Q: The target is the NfeD-like C-terminal domain-containing protein from Actinomycetes, possibly just one domain of it: MARDASAVGRVGELVHPTRGADGPGEVKVRIRGASEIYLAWSEEPLPAGTAVLVVESRGARTVDVVPWSSPLPD

The starting binder is a nanobody: QWQLVESGGGLVQAGGSLRLSCTASGFSISDYVMGWYRQTAGNEREWVAFINIRGTPTYADSVKGRFTISRDNAKNTVYLQMNSLKPEDTAVYYCAAFDPTLSGKYHWGQGTPVTVSS

Co-folded model of the target and the binder:
């Protein structure tokens, strides 16, 4: 559903690991003060506990994420 | 040094258009998800658009049909074409780059202000 787009642009935390092309994990994202859980795909496997940025929605509460670790130094 | 520098902001009448540019130095945007956020005083940054490494764009509902994100990897630059501007589009616009690999590196620009007068 197009409503999955409300998570895009937000940082969340993986509650289940991703397996890259082999399968999605799960990301928890705070939206309007509530926590929402989405299926999450990433290019490389990411362990649970990883902070991630939601960069796309596939619909049906499924998103693509990238790691959100730290800024590059100046 | 790794930098993102936004340009193209300014004052424009409602209904008008602006094109924002964001040029990277010190790294290649070709490996990064690129995006635009915007921020008004007293509020959190609001996501506007992303464009992935394959060139597929995604937009916030509030800008769909009016804004277009694009990337030119050869010029190391990402653009935001803003058409049919409204006073509620007034904000500081920030460019961002996000590394999809395990490094998880990200960059923010310093912002370019856009004012849309009625």

Where do they meet?

A: The target's site combines strand residues, including G9, L53, V55, E56, V66 and P67, with loop residues such as V8, E43, E44, W68 and S69. It offers hydrophobic surface alongside acidic side chains. Numbering is sequential along each chain and follows no antibody scheme. All structures and outcomes here are computed predictions, plausible but not verified by measurement.

Q: What does D99G do in the binder's CDR3?

A: It is predicted to boost binding greatly, and this mutant becomes the parent sequence for further substitutions. Aspartate and glycine both only graze target V66 and P67, so direct contacts do not explain the gain. Nearby, binder F98 picks up target V66, while binder L102 trades its packing and backbone hydrogen bond with target E44 for contact with P47. Glycine may let the loop settle differently, or removing a negative charge may suit this acidic site.

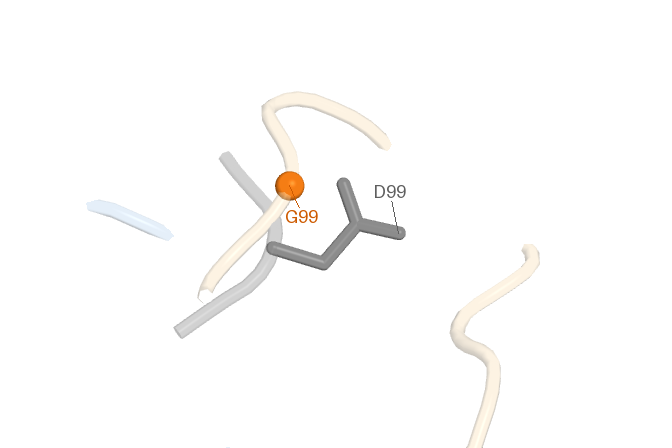
D99G is shown with the old side chain gray and the new one orange, with no target residue, blue in other close-ups, near enough to be drawn. The close-ups each come from a single predicted structure, whose polar contacts are dashed; some don't hold up in repeat predictions, and the text doesn't count them.

Q: What about F50V, in CDR2?

A: That mutant is far inferior by the score. Binder F50 lies against target V8, G9, L53 and V55, and with valine there is no reliably predicted binding arrangement. The smaller side chain probably cannot cover this hydrophobic patch, and F50 stays.

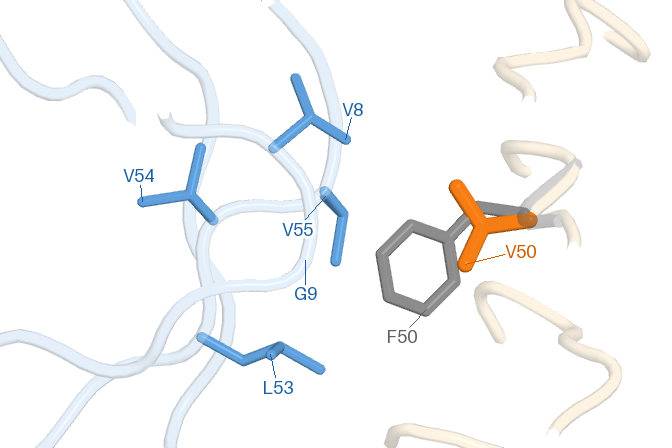
F50V is overlaid on the parent sequence's pose, beside target V8, G9, L53 and V55.

Q: How does P100V fare in CDR3?

A: It is superior by the score and is carried forward. Proline only brushes target E43, E44, L46 and P67, whereas valine packs against E43, although binder F98 loses its contact with target V66. Valine may fit the nonpolar stretch of the glutamate side chain better, or relieve the backbone constraint that proline imposes.

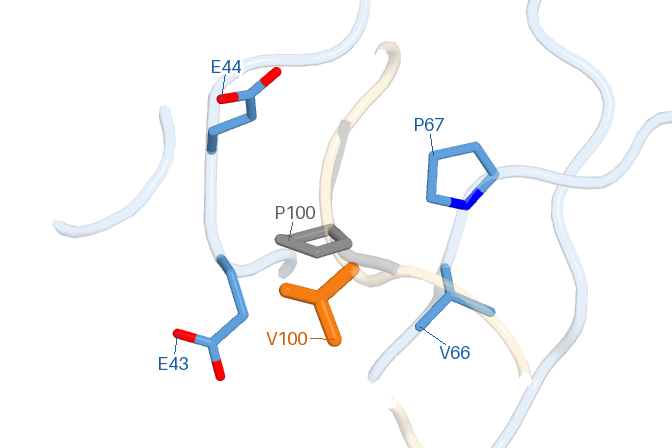
P100V is shown with target E43, E44, V66 and P67.

Q: And R54Q, in CDR2?

A: Binding is predicted to diminish sharply, so arginine is retained. Binder R54 forms a salt bridge with target E43, which glutamine scarcely reaches. Glutamine is polar but shorter and uncharged, suggesting that this position needs arginine's reach and positive charge.

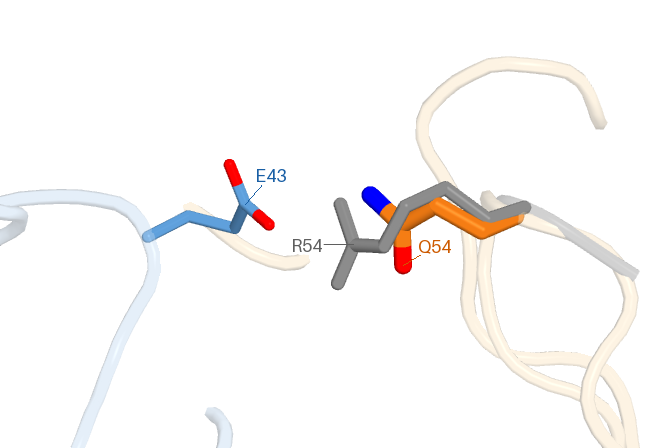
R54Q is shown next to target E43.

Q: What happens with Y106N, in CDR3?

A: This mutant is superior by the score and becomes the parent sequence. Tyrosine rests against target W68, S69 and P71; asparagine exchanges that packing for a hydrogen bond to the backbone of S69. A compact polar group seems to suit this target loop better than a broad ring.

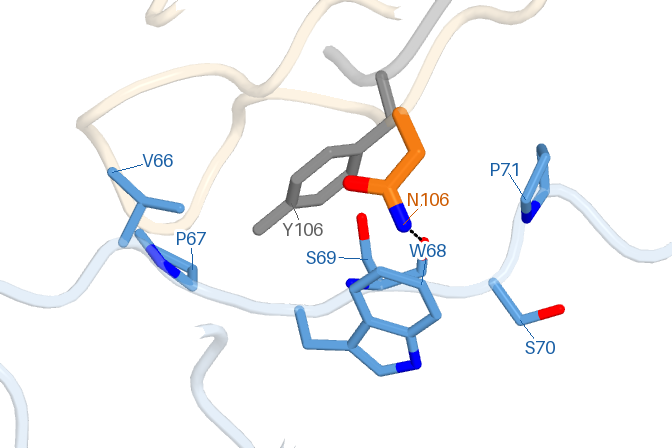
Y106N is shown along target residues V66 to P71.

Q: What does N106F do at the same position?

A: It is predicted to diminish binding, and asparagine stays. Phenylalanine contacts target W68, S69, S70 and P71, but its side chain cannot make the hydrogen bond to the S69 backbone. Both aromatic residues trail asparagine, which suggests that a well-placed polar contact matters more here than the amount of surface covered.

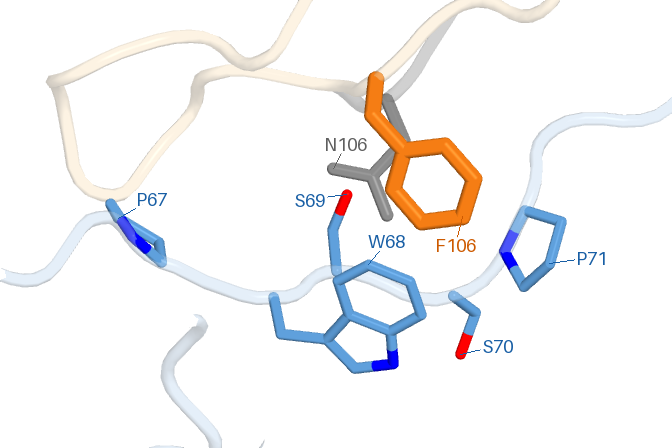
N106F is shown with target W68, S69, S70 and P71.

Q: How about F98V, also in CDR3?

A: The mutant is far inferior by the score and is dropped. Binder F98 packs against target L53 and W68. Valine keeps both partners and adds V66. Elsewhere, binder V100, N106 and W108 gain contacts with target V66, S69 and W68 respectively, while binder T58 loses target V8. The contacts alone do not explain so large a loss; the ring may fill the space between its partners more snugly than valine can.

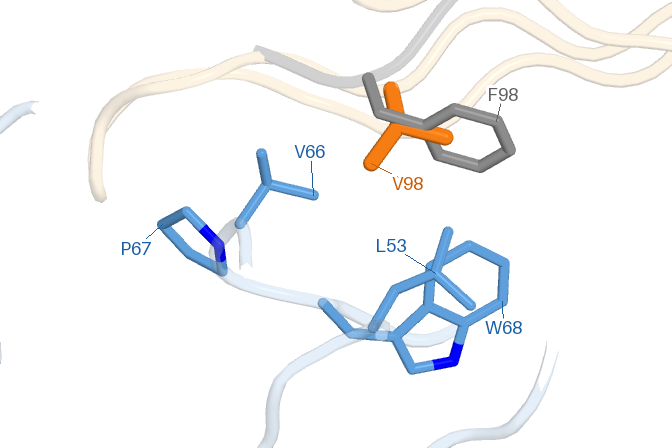
F98V is shown among target L53, V66, P67 and W68.

Q: What is the effect of T101S in that loop?

A: Predicted binding is essentially unchanged, and the parent sequence keeps threonine. Binder T101 leans on target E44, while serine only skims E44 and P67. The methyl group that distinguishes them apparently contributes little.

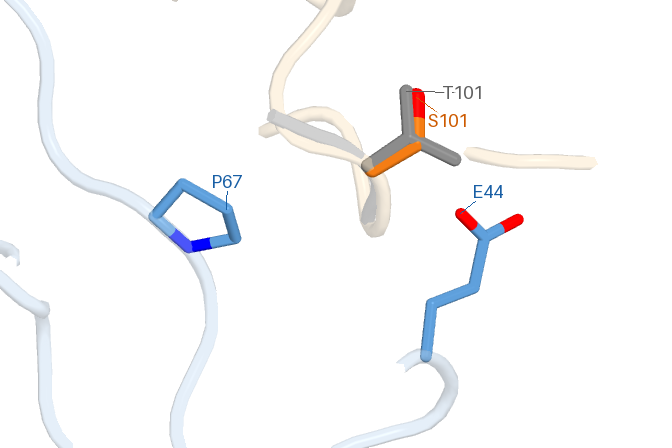
T101S is shown near target E44 and P67.

Q: And the substitution N106D?

A: It is about level by the score, so asparagine remains. Aspartate keeps the hydrogen bond to the backbone of target S69 and adds further hydrogen bonding and packing with that residue. These bring no net benefit, perhaps because a charged group is costlier to pull out of water. Either small polar residue appears acceptable.

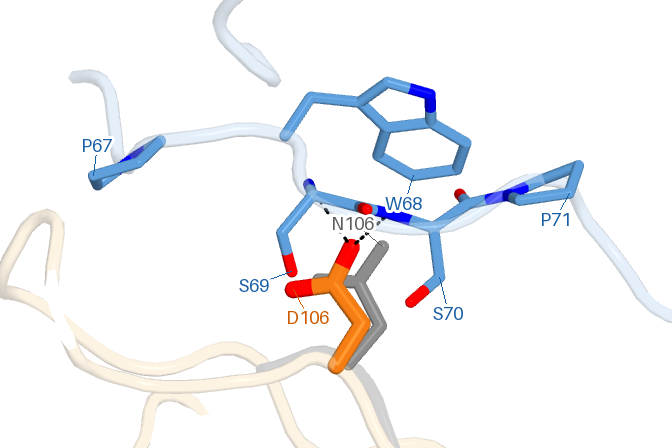
N106D is shown beside target residues P67 to P71.

Q: What does N52R do in CDR2?

A: It is predicted to diminish binding greatly and is not kept. Binder N52 hydrogen-bonds to target E56. Arginine makes salt bridges with target E56 and D64 and packs against both, as well as V55. Its neighbors change too: binder I53 loses target E43, and binder T58 leaves target V8 for V55 and E56. In CDR3, V100 gains target V66. Accommodating the long side chain may disturb CDR2 more than the new charge pairs can repay.

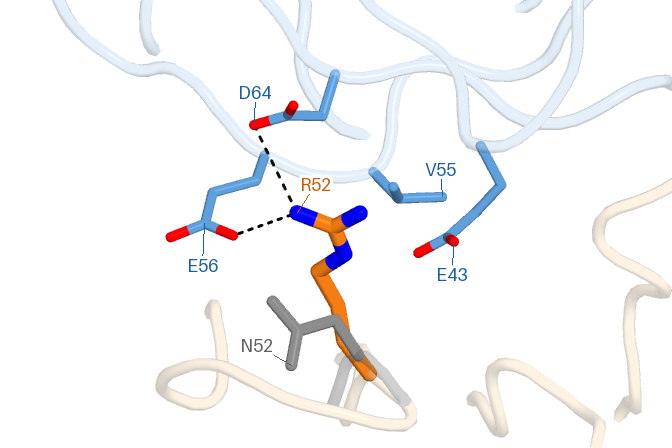
N52R is shown with target E43, V55, E56 and D64.

Q: How does T58L turn out, further along CDR2?

A: By the score it is far inferior, and threonine stays. Leucine preserves threonine's contact with target V8 and also reaches E56. Meanwhile, binder I53 loses target E43 and binder W108 gains target P71. One possible cost is placing a larger, nonpolar group against the acidic partner of binder N52.

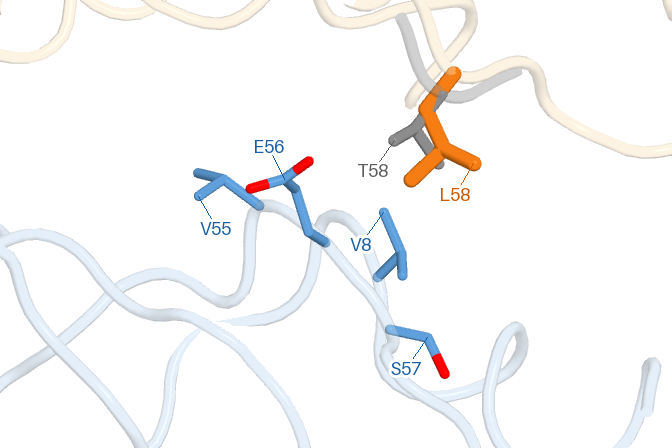
T58L is shown near target V8, V55, E56 and S57.

Q: What about V100Y, in CDR3?

A: Predicted binding diminishes steeply, so valine is retained. Tyrosine still packs against target E43 and adds V66, and binder N106 and W108 gain contacts too. However, target E43 loses both its salt bridge with binder R54 and its packing with binder I53, and binder L102 loses target P67. The bulky ring probably disrupts interactions that valine leaves room for.

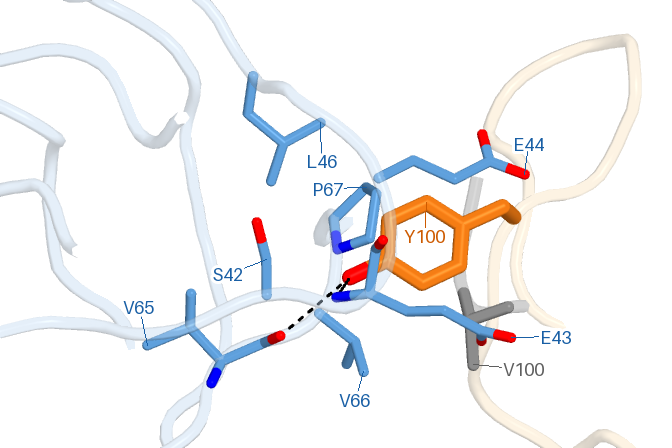
V100Y is shown with target E43, E44, L46, V66 and P67.

Q: What comes of F50M, in CDR2?

A: This mutant is far inferior by the score and is set aside. Of phenylalanine's target partners, V8, G9, L53 and V55, methionine retains only V55. A new contact between binder framework residue R45 and target L72 does not compensate. Taken with valine, this suggests that hydrophobicity is insufficient here without the ring's broad, rigid shape.

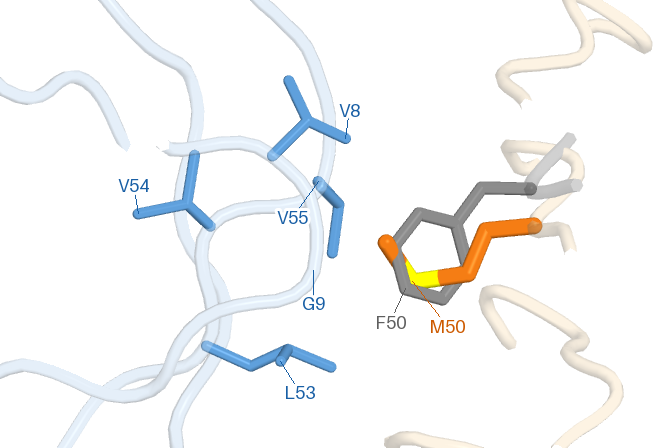
F50M is shown facing target V8, G9, L53 and V55.

Q: And F50V, now that the parent sequence includes V100 and N106?

A: Again it is predicted to diminish binding greatly, and F50 stays. Where phenylalanine spans target V8, G9, L53 and V55, the valine mutant cannot be placed on the target with confidence. The CDR3 substitutions do not appear to reduce the dependence on that ring.

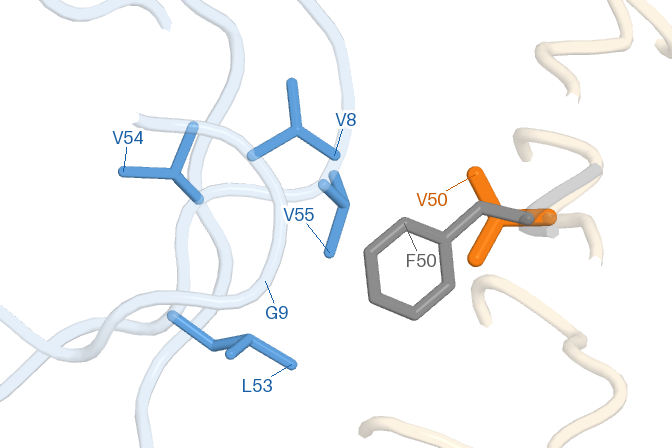
F50V is superimposed on the current parent sequence's pose, with target V8, G9, L53 and V55.

Q: How does V33M fare in CDR1?

A: It is far inferior by the score, leaving valine in place. Binder V33 touches target V55 and V66, while methionine keeps only V55. CDR2 also loses the hydrogen bond from N52 to target E56 and the packing of I53 and T58 against target E43 and V8. The longer side chain may push the neighboring loop out of position.

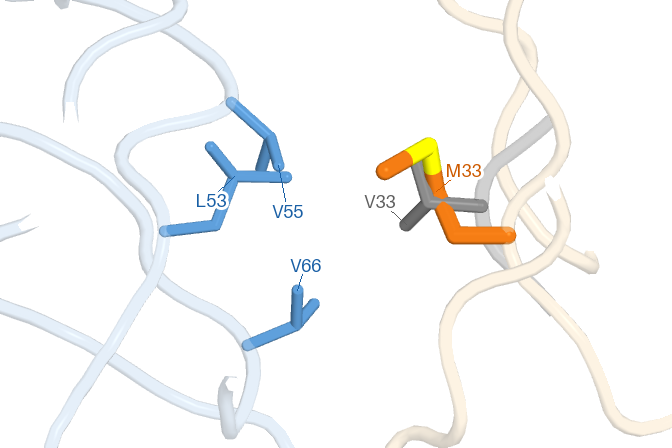
V33M is shown with target L53, V55 and V66.

Q: What happens with N52L, in CDR2?

A: The substitution is predicted to diminish binding and is not adopted. Leucine packs against target V55 and E56 but cannot make asparagine's hydrogen bond to E56. The salt bridge from binder R54 disappears, as does packing by binder I53 and T58, though binder N106 and W108 gain contacts with target S69 and P71. With arginine also inferior, this position seems to favor a residue both small and polar.

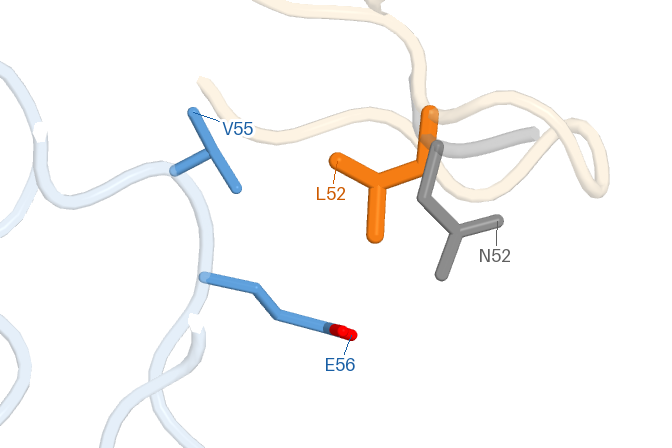
N52L is shown beside target V55 and E56.

Q: And T56N, in the same loop?

A: It makes no appreciable difference to predicted binding, and threonine stays. Either residue at binder position 56 has only glancing contact with target E56, so the position probably lies at the margin of the interface.

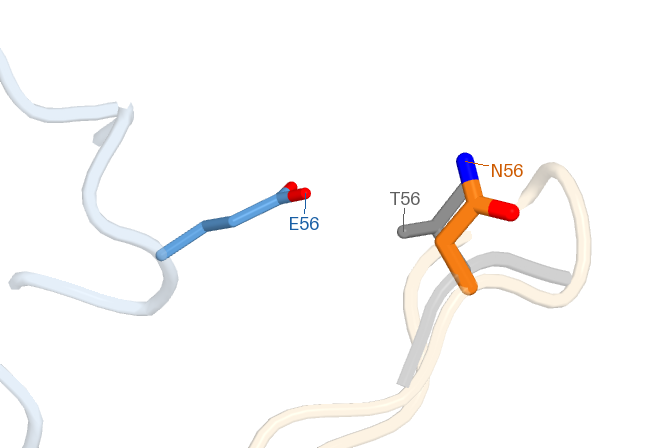
T56N is shown near target E56.

Q: Which design is best overall?

A: The mutant combining D99G, P100V and Y106N is far superior to the start by the score, and its interface is predicted with confidence. Its sequence is: QWQLVESGGGLVQAGGSLRLSCTASGFSISDYVMGWYRQTAGNEREWVAFINIRGTPTYADSVKGRFTISRDNAKNTVYLQMNSLKPEDTAVYYCAAFGVTLSGKNHWGQGTPVTVSS

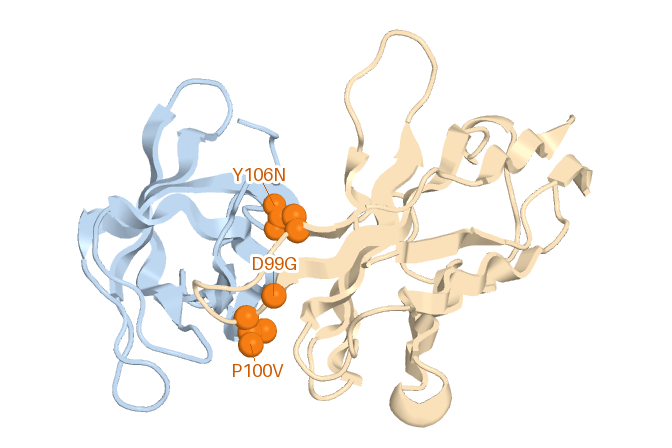
The whole final complex is shown with the target pale blue, the binder pale orange and the side chains that differ from the start as orange spheres.

Q: What does this target want from a binder?

A: The predictions favor phenylalanine at binder position 50, covering target V8, G9, L53 and V55, and at position 98, against target L53 and W68, with compact binder V33 meeting target V55 and V66. At the acidic residues, they favor a salt bridge from binder R54 to target E43 and a hydrogen bond from binder N52 to target E56, with a small threonine at binder position 58. In CDR3, they favor glycine at 99, valine at 100 and a small polar residue at 106 that bonds to the backbone of target S69. Binder positions 56 and 101 tolerate the conservative substitutions tried.

They weigh against replacing the rings at binder positions 50 and 98, removing the charge at 54, placing an aromatic residue at 106, or adding bulk at 33, 52, 58 or 100. In these models, a larger side chain often gains contacts of its own while costing its neighbors theirs.